Interviewer: The target is acyl carrier protein from Bacillota: MTEEVILEKIIALIKKQRSRIDFDITEKTALKDDLGVDSIELVEFVINIEDEFGIDIPDEDVDGMVSMGDMLNYLVKRLNQS

The starting binder is a nanobody: EVQVVESGGGLVQPGGSLRLSCAASGFISPDVRILIAWYRQAPGNQHERVAIIFARIITIYPDSVKGRFTISRDNAKNTGYLQMNSLKSEDTAVYYCARIDISRTTHERTEYWGQGTQVTVSS

Here is the predicted structure of the unmutated complex.
Amino acid sequence: MTEEVILEKIIALIKKQRSRIDFDITEKTALKDDLGVDSIELVEFVINIEDEFGIDIPDEDVDGMVSMGDMLNYLVKRLNQS
Amino acid sequence: EVQVVESGGGLVQPGGSLRLSCAASGFISPDVRILIAWYRQAPGNQHERVAIIFARIITIYPDSVKGRFTISRDNAKNTGYLQMNSLKSEDTAVYYCARIDISRTTHERTEYWGQGTQVTVSS
């Protein structure tokens, strides 16, 4: 699965969770500060990511994610491991 | 059964510090993601969330306490802490701890609340 496809799926999940997004979401977008996500919304988002990609993301891995790029890089690594 | 018990409240002078503890005892399931939050309520006011934490470092604070309050947690003990520094008279309130469980399977949110601990900031 390519980086572009993963990013498209992530953006679609954000839009489902939040119906009002009127700016471009990029890899530099901050998960907390730019998306206005409180900690509860972030947890719900992580759960939606697990469901979409069929993976289990430990809490300590989420601690390392500040931006959309961090989430994207994490997913690229997890989904393309051999 | 999950039980939430706060401790560490008391009387302190302006500029002082207190550390609140939140012991969230009871069954812990791998099916849930757990957040710990602190709320406060002064007489005649609505509840105000003053801190929330997920995992170890994912925290949010309102401007009224940012820079003065620090939430932390010990995930092995499922215990949360609120360090309150530079306390002011307007921080006087009953402080409540909440454990918020979000099911990874059903996405349902369950909240467990403590009984509250009084914090009084007065000279």

Designer: All structures here are modeled, so every effect on binding is a prediction, not a measurement.

Interviewer: What does the binder substitution R104->G do?

Designer: It makes a poorer predicted binder. In CDR3, R104 lies against target I47 and forms salt bridges with target E50 and D56. Glycine only grazes the target, so losing that charge pairing and packing probably explains the drop.

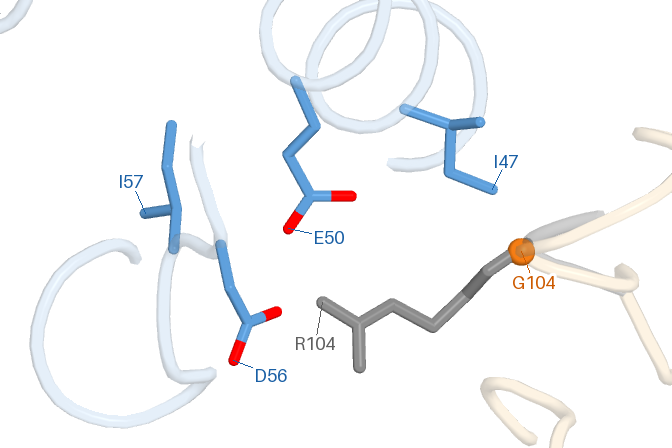
R104->G near target I47, E50 and D56, with the old side chain gray, the new residue orange and the target blue. Only one of the repeated predictions is pictured each time, with dashes for its possible hydrogen bonds; the discussion ignores those that don't recur across predictions.

Interviewer: And S103->F, next door?

Designer: It ranks about the same. Serine and phenylalanine alike only brush target I47, so the ring seems to find little to grip. The parent sequence, our best so far, keeps S103.

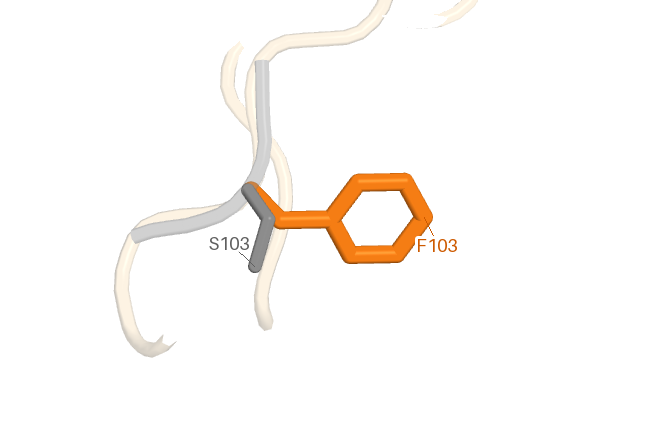
S103->F, with no target residue close enough to show.

Interviewer: How about R104->Y/H107->Q, both in CDR3?

Designer: That is predicted to bind far worse. It removes the arginine's salt bridges along with a histidine that touches target I47 and hydrogen-bonds to target D51. The variant has no reliable placement, so its new contacts are unknown.

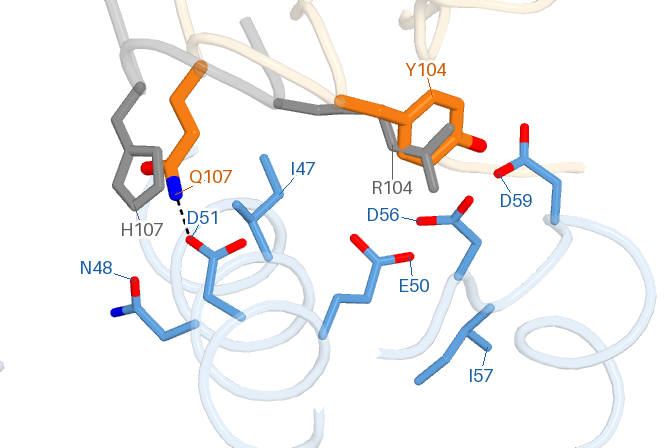
R104->Y/H107->Q near target I47, E50, D51 and D56.

Interviewer: What if the pair is R56->H/R104->Y?

Designer: It ranks far worse, with an uncertain pose. In the parent sequence, R56 in CDR2 bonds to target D63 through its backbone, which histidine could also do. That makes losing R104 the likelier cause, though this trial doesn't separate them.

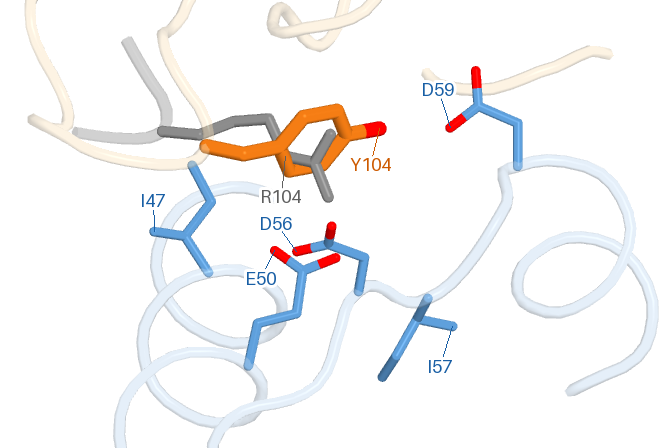
R104->Y near target I47, E50 and D56.

Interviewer: What happens with R33->N/I60->Q?

Designer: It is expected to reduce affinity. R33 in CDR1 rests on target V43 and I47, pairs with target E50 and D59, and hydrogen-bonds to the backbone of target I57. I60 in CDR2 covers target K32, D38 and S39. The variant can't be placed with confidence, but short, neutral asparagine seems unlikely to do the arginine's job.

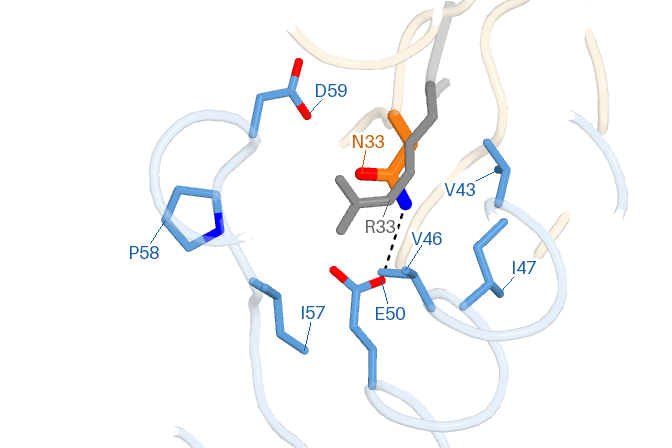
R33->N near target V43, I47, E50 and D59.

Interviewer: Back in CDR3, what about I102->W/R104->N?

Designer: This is a far poorer predicted binder. I102 sits on the target's hydrophobic V43 and I47, where tryptophan may be too bulky, and asparagine lacks the charge of R104. Without a dependable pose, either or both could be responsible.

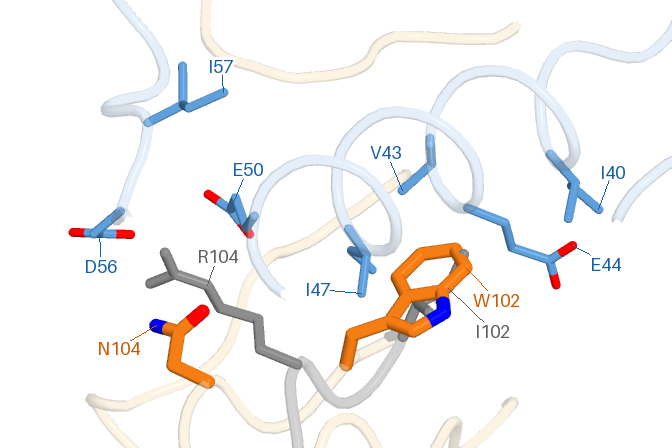
I102->W/R104->N near target V43, I47, E50 and D56.

Interviewer: And R33->M/I57->K?

Designer: It is predicted to bind far worse, again with no settled pose. Methionine is long enough to pack but cannot form salt bridges with target E50 and D59, a plausible cost. Binder I57, which contacts target D63 from CDR2, changes too, so the cause isn't isolated.

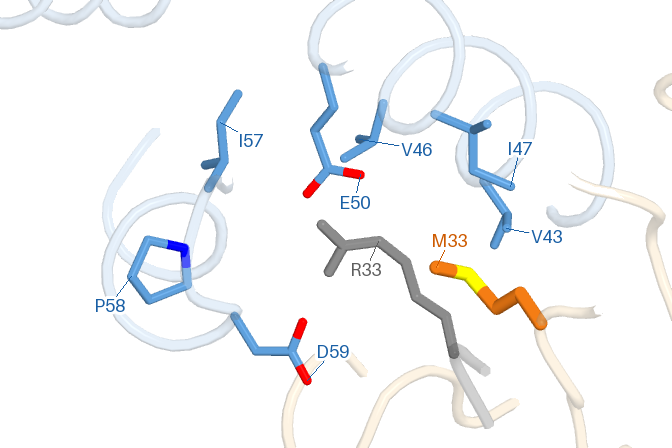
R33->M near target V43, I47, E50 and D59.

Interviewer: How does I52->N/I57->K fare in CDR2?

Designer: It ranks roughly level with the parent sequence and isn't kept. I52 touches target S39 and I40, whereas asparagine leaves I40 and adds a hydrogen bond to S39. K57 preserves the packing and backbone bond with target D63, while nearby packing shows both gains and losses. Since lysine is tolerated here, R33->M probably drives the previous drop.

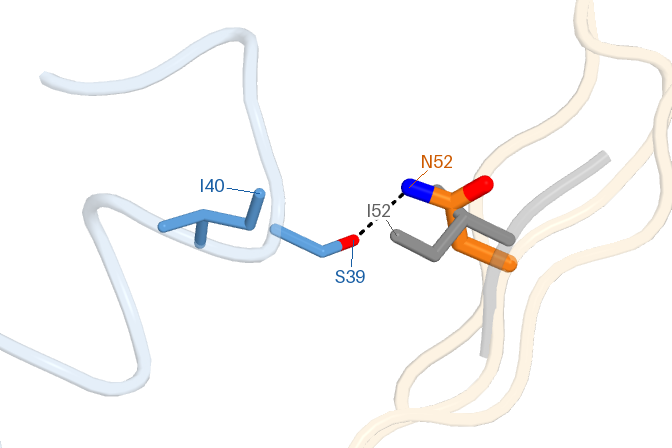
I52->N beside target S39 and I40.

Interviewer: In the same loop, what does R56->G/I58->L do?

Designer: Predicted binding is essentially unchanged, so the parent sequence stays. Glycine retains the backbone bond to target D63, which needs no side chain. Leucine, like isoleucine, lies on target L42 and V62, and trades contact with D63 for a backbone bond to target S39.

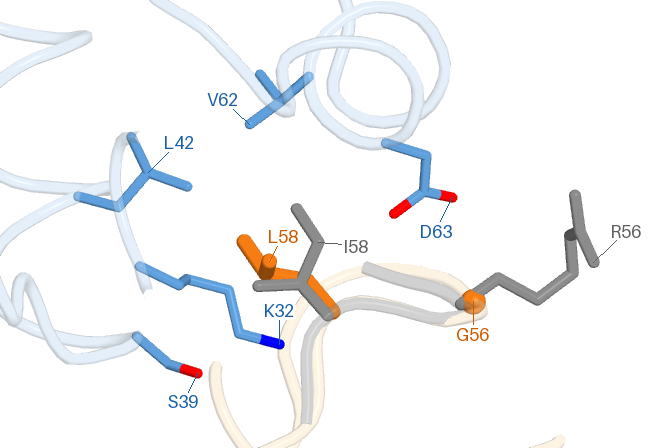
R56->G/I58->L near target S39, L42, V62 and D63.

Interviewer: What about A55->Y/T59->Y, also in CDR2?

Designer: The pair is predicted to bind better and enters the parent sequence. A55 touches only target D59, while Y55 also reaches E60 and D63. T59 has a backbone bond to target K32; Y59 instead spreads over target K32, V37, D38 and S39 and hydrogen-bonds to the V37 backbone. The loop also shifts, losing its backbone bonds to D63 and setting binder I57 against target L42 and V62. Broader coverage by the rings may explain the gain, but neither earns credit alone.

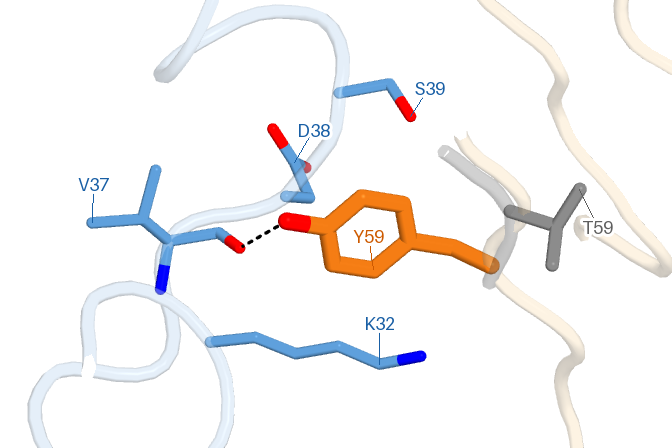
T59->Y near target K32, V37, D38 and S39.

Interviewer: On that background, what does I57->S do?

Designer: It ranks better and is carried forward. The isoleucine's packing against target L42, V62 and D63 gives way to a bond from the serine's backbone to target S39. A smaller residue might let the loop settle differently, but the contacts alone don't explain the gain.

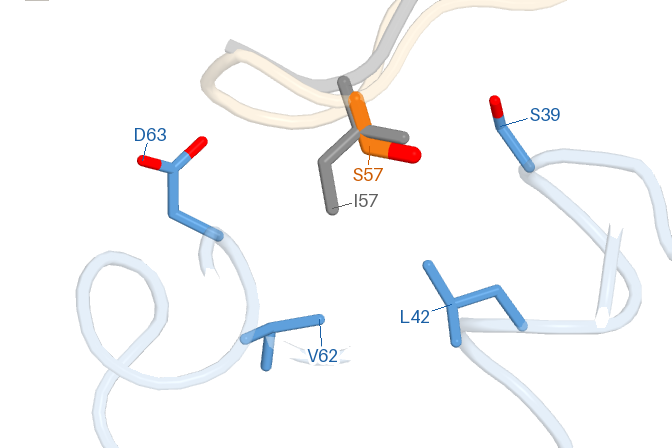
Binder I57->S near target S39, L42, V62 and D63.

Interviewer: And R33->K/I58->E?

Designer: Together they are expected to enhance affinity, and both join the parent sequence. Lysine preserves the arginine's contacts, including the salt bridges to target E50 and D59. Binder I58 by now only skims target K32 and S39, whereas glutamate makes a salt bridge and a backbone bond with K32. That new pairing is the likelier source, although it isn't tested alone.

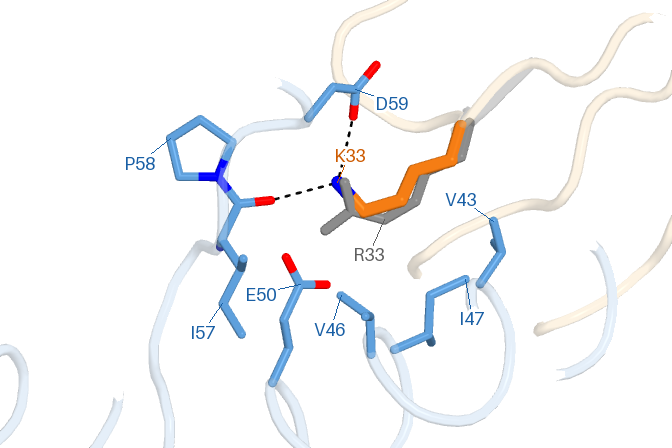
R33->K near target V43, I47, E50 and D59.

Interviewer: What if Y59->T restores the original threonine?

Designer: The result is a far poorer predicted binder, with no trustworthy pose. The ring that covers target K32, V37 and D38 is gone. The starting design has a defined pose with threonine, so the remodeled loop seems to have become dependent on tyrosine.

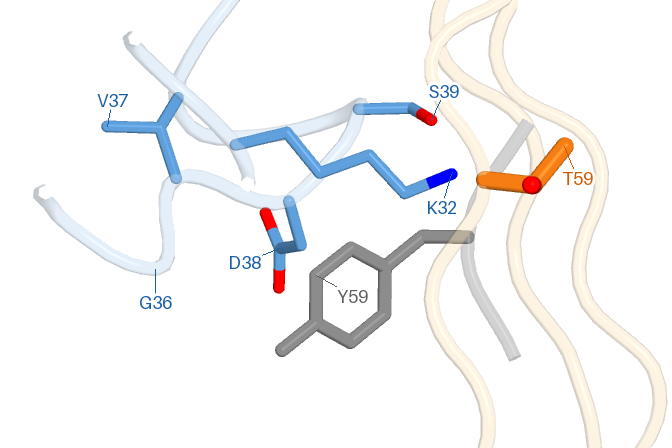
Y59->T, overlaid on the parent's pose, near target K32, V37 and D38.

Interviewer: How does H107->T do?

Designer: It ranks worse. Threonine loses the hydrogen bond to target D51 and scarcely reaches target I47, probably because it is too short. Binder R104 also slips off I47, and binder E58 loses its salt bridge to target K32.

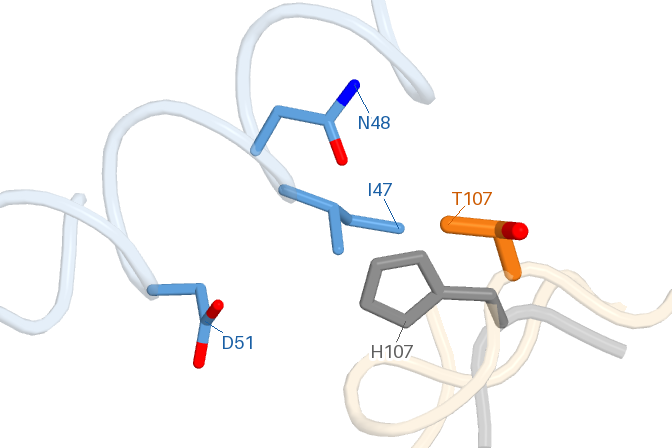
H107->T near target I47, N48 and D51.

Interviewer: What comes of K33->Y/Y59->H?

Designer: It is expected to reduce affinity sharply. Position 33 loses the charge that pairs with target E50 and D59, and position 59 gets a smaller ring where tyrosine covers target K32, V37 and D38. Either could matter, and the pose is too uncertain to say more.

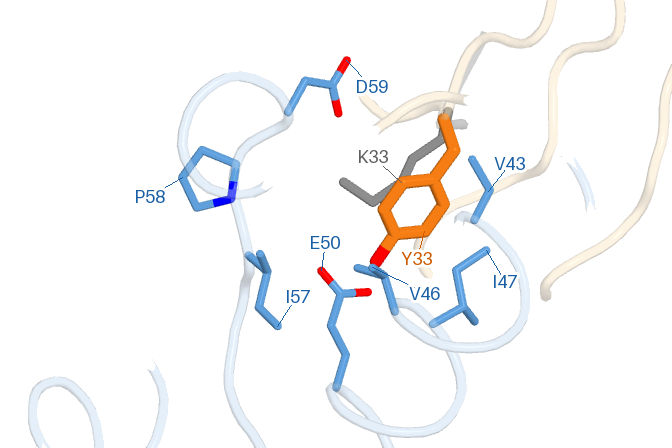
K33->Y, overlaid on the parent's pose, near target V43, I47, E50 and D59.

Interviewer: And I52->L/R56->D?

Designer: That variant is predicted to bind worse. Leucine keeps the contacts with target S39 and I40 and adds D38. In this parent sequence, however, R56 forms a salt bridge with target D63, and aspartate puts a negative charge beside that acid. Repulsion is the likelier cause, though leucine may contribute.

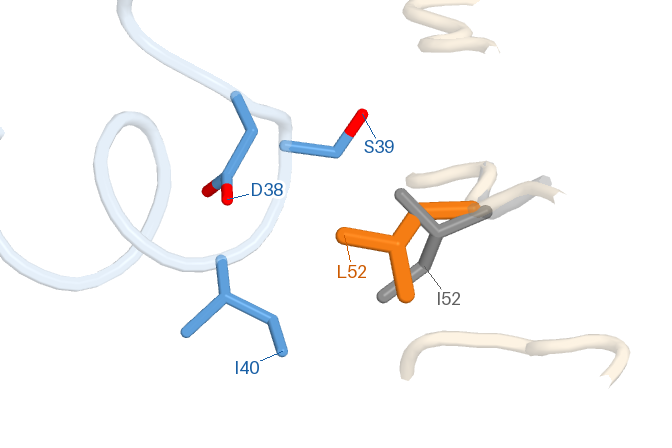
I52->L near target D38, S39 and I40.

Interviewer: Which design ranks best overall?

Designer: The one carrying R33->K/A55->Y/I57->S/I58->E/T59->Y. It is a far better predicted binder than the start, with a confidently modeled interface: EVQVVESGGGLVQPGGSLRLSCAASGFISPDVKILIAWYRQAPGNQHERVAIIFYRSEYIYPDSVKGRFTISRDNAKNTGYLQMNSLKSEDTAVYYCARIDISRTTHERTEYWGQGTQVTVSS

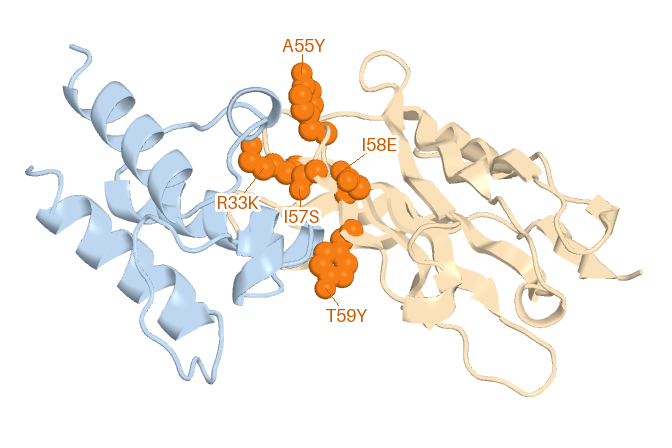
The final complex, with the target pale blue, the binder pale orange and side chains that differ from the start as orange spheres.

Interviewer: So what does this target want from a binder?

Designer: The predictions favor long, positive side chains at binder positions 33 and 104, which can cross the hydrophobic patch around target I47 and reach the acids E50, D56 and D59. Beside them, binder I102 covers target V43 and I47, and H107 reaches target D51.

In CDR2, they favor tyrosine at 59, small serine at 57 and, with less direct evidence, tyrosine at 55 and glutamate at 58 facing target K32. Binder L35 and F54 add packing, R49 and Y61 engage target D38, and R109 pairs with target E44, though no trial tests those positions.

They disfavor removing the charge at 33 or 104, shrinking Y59 or H107, and probably placing an acid at 56 beside target D63.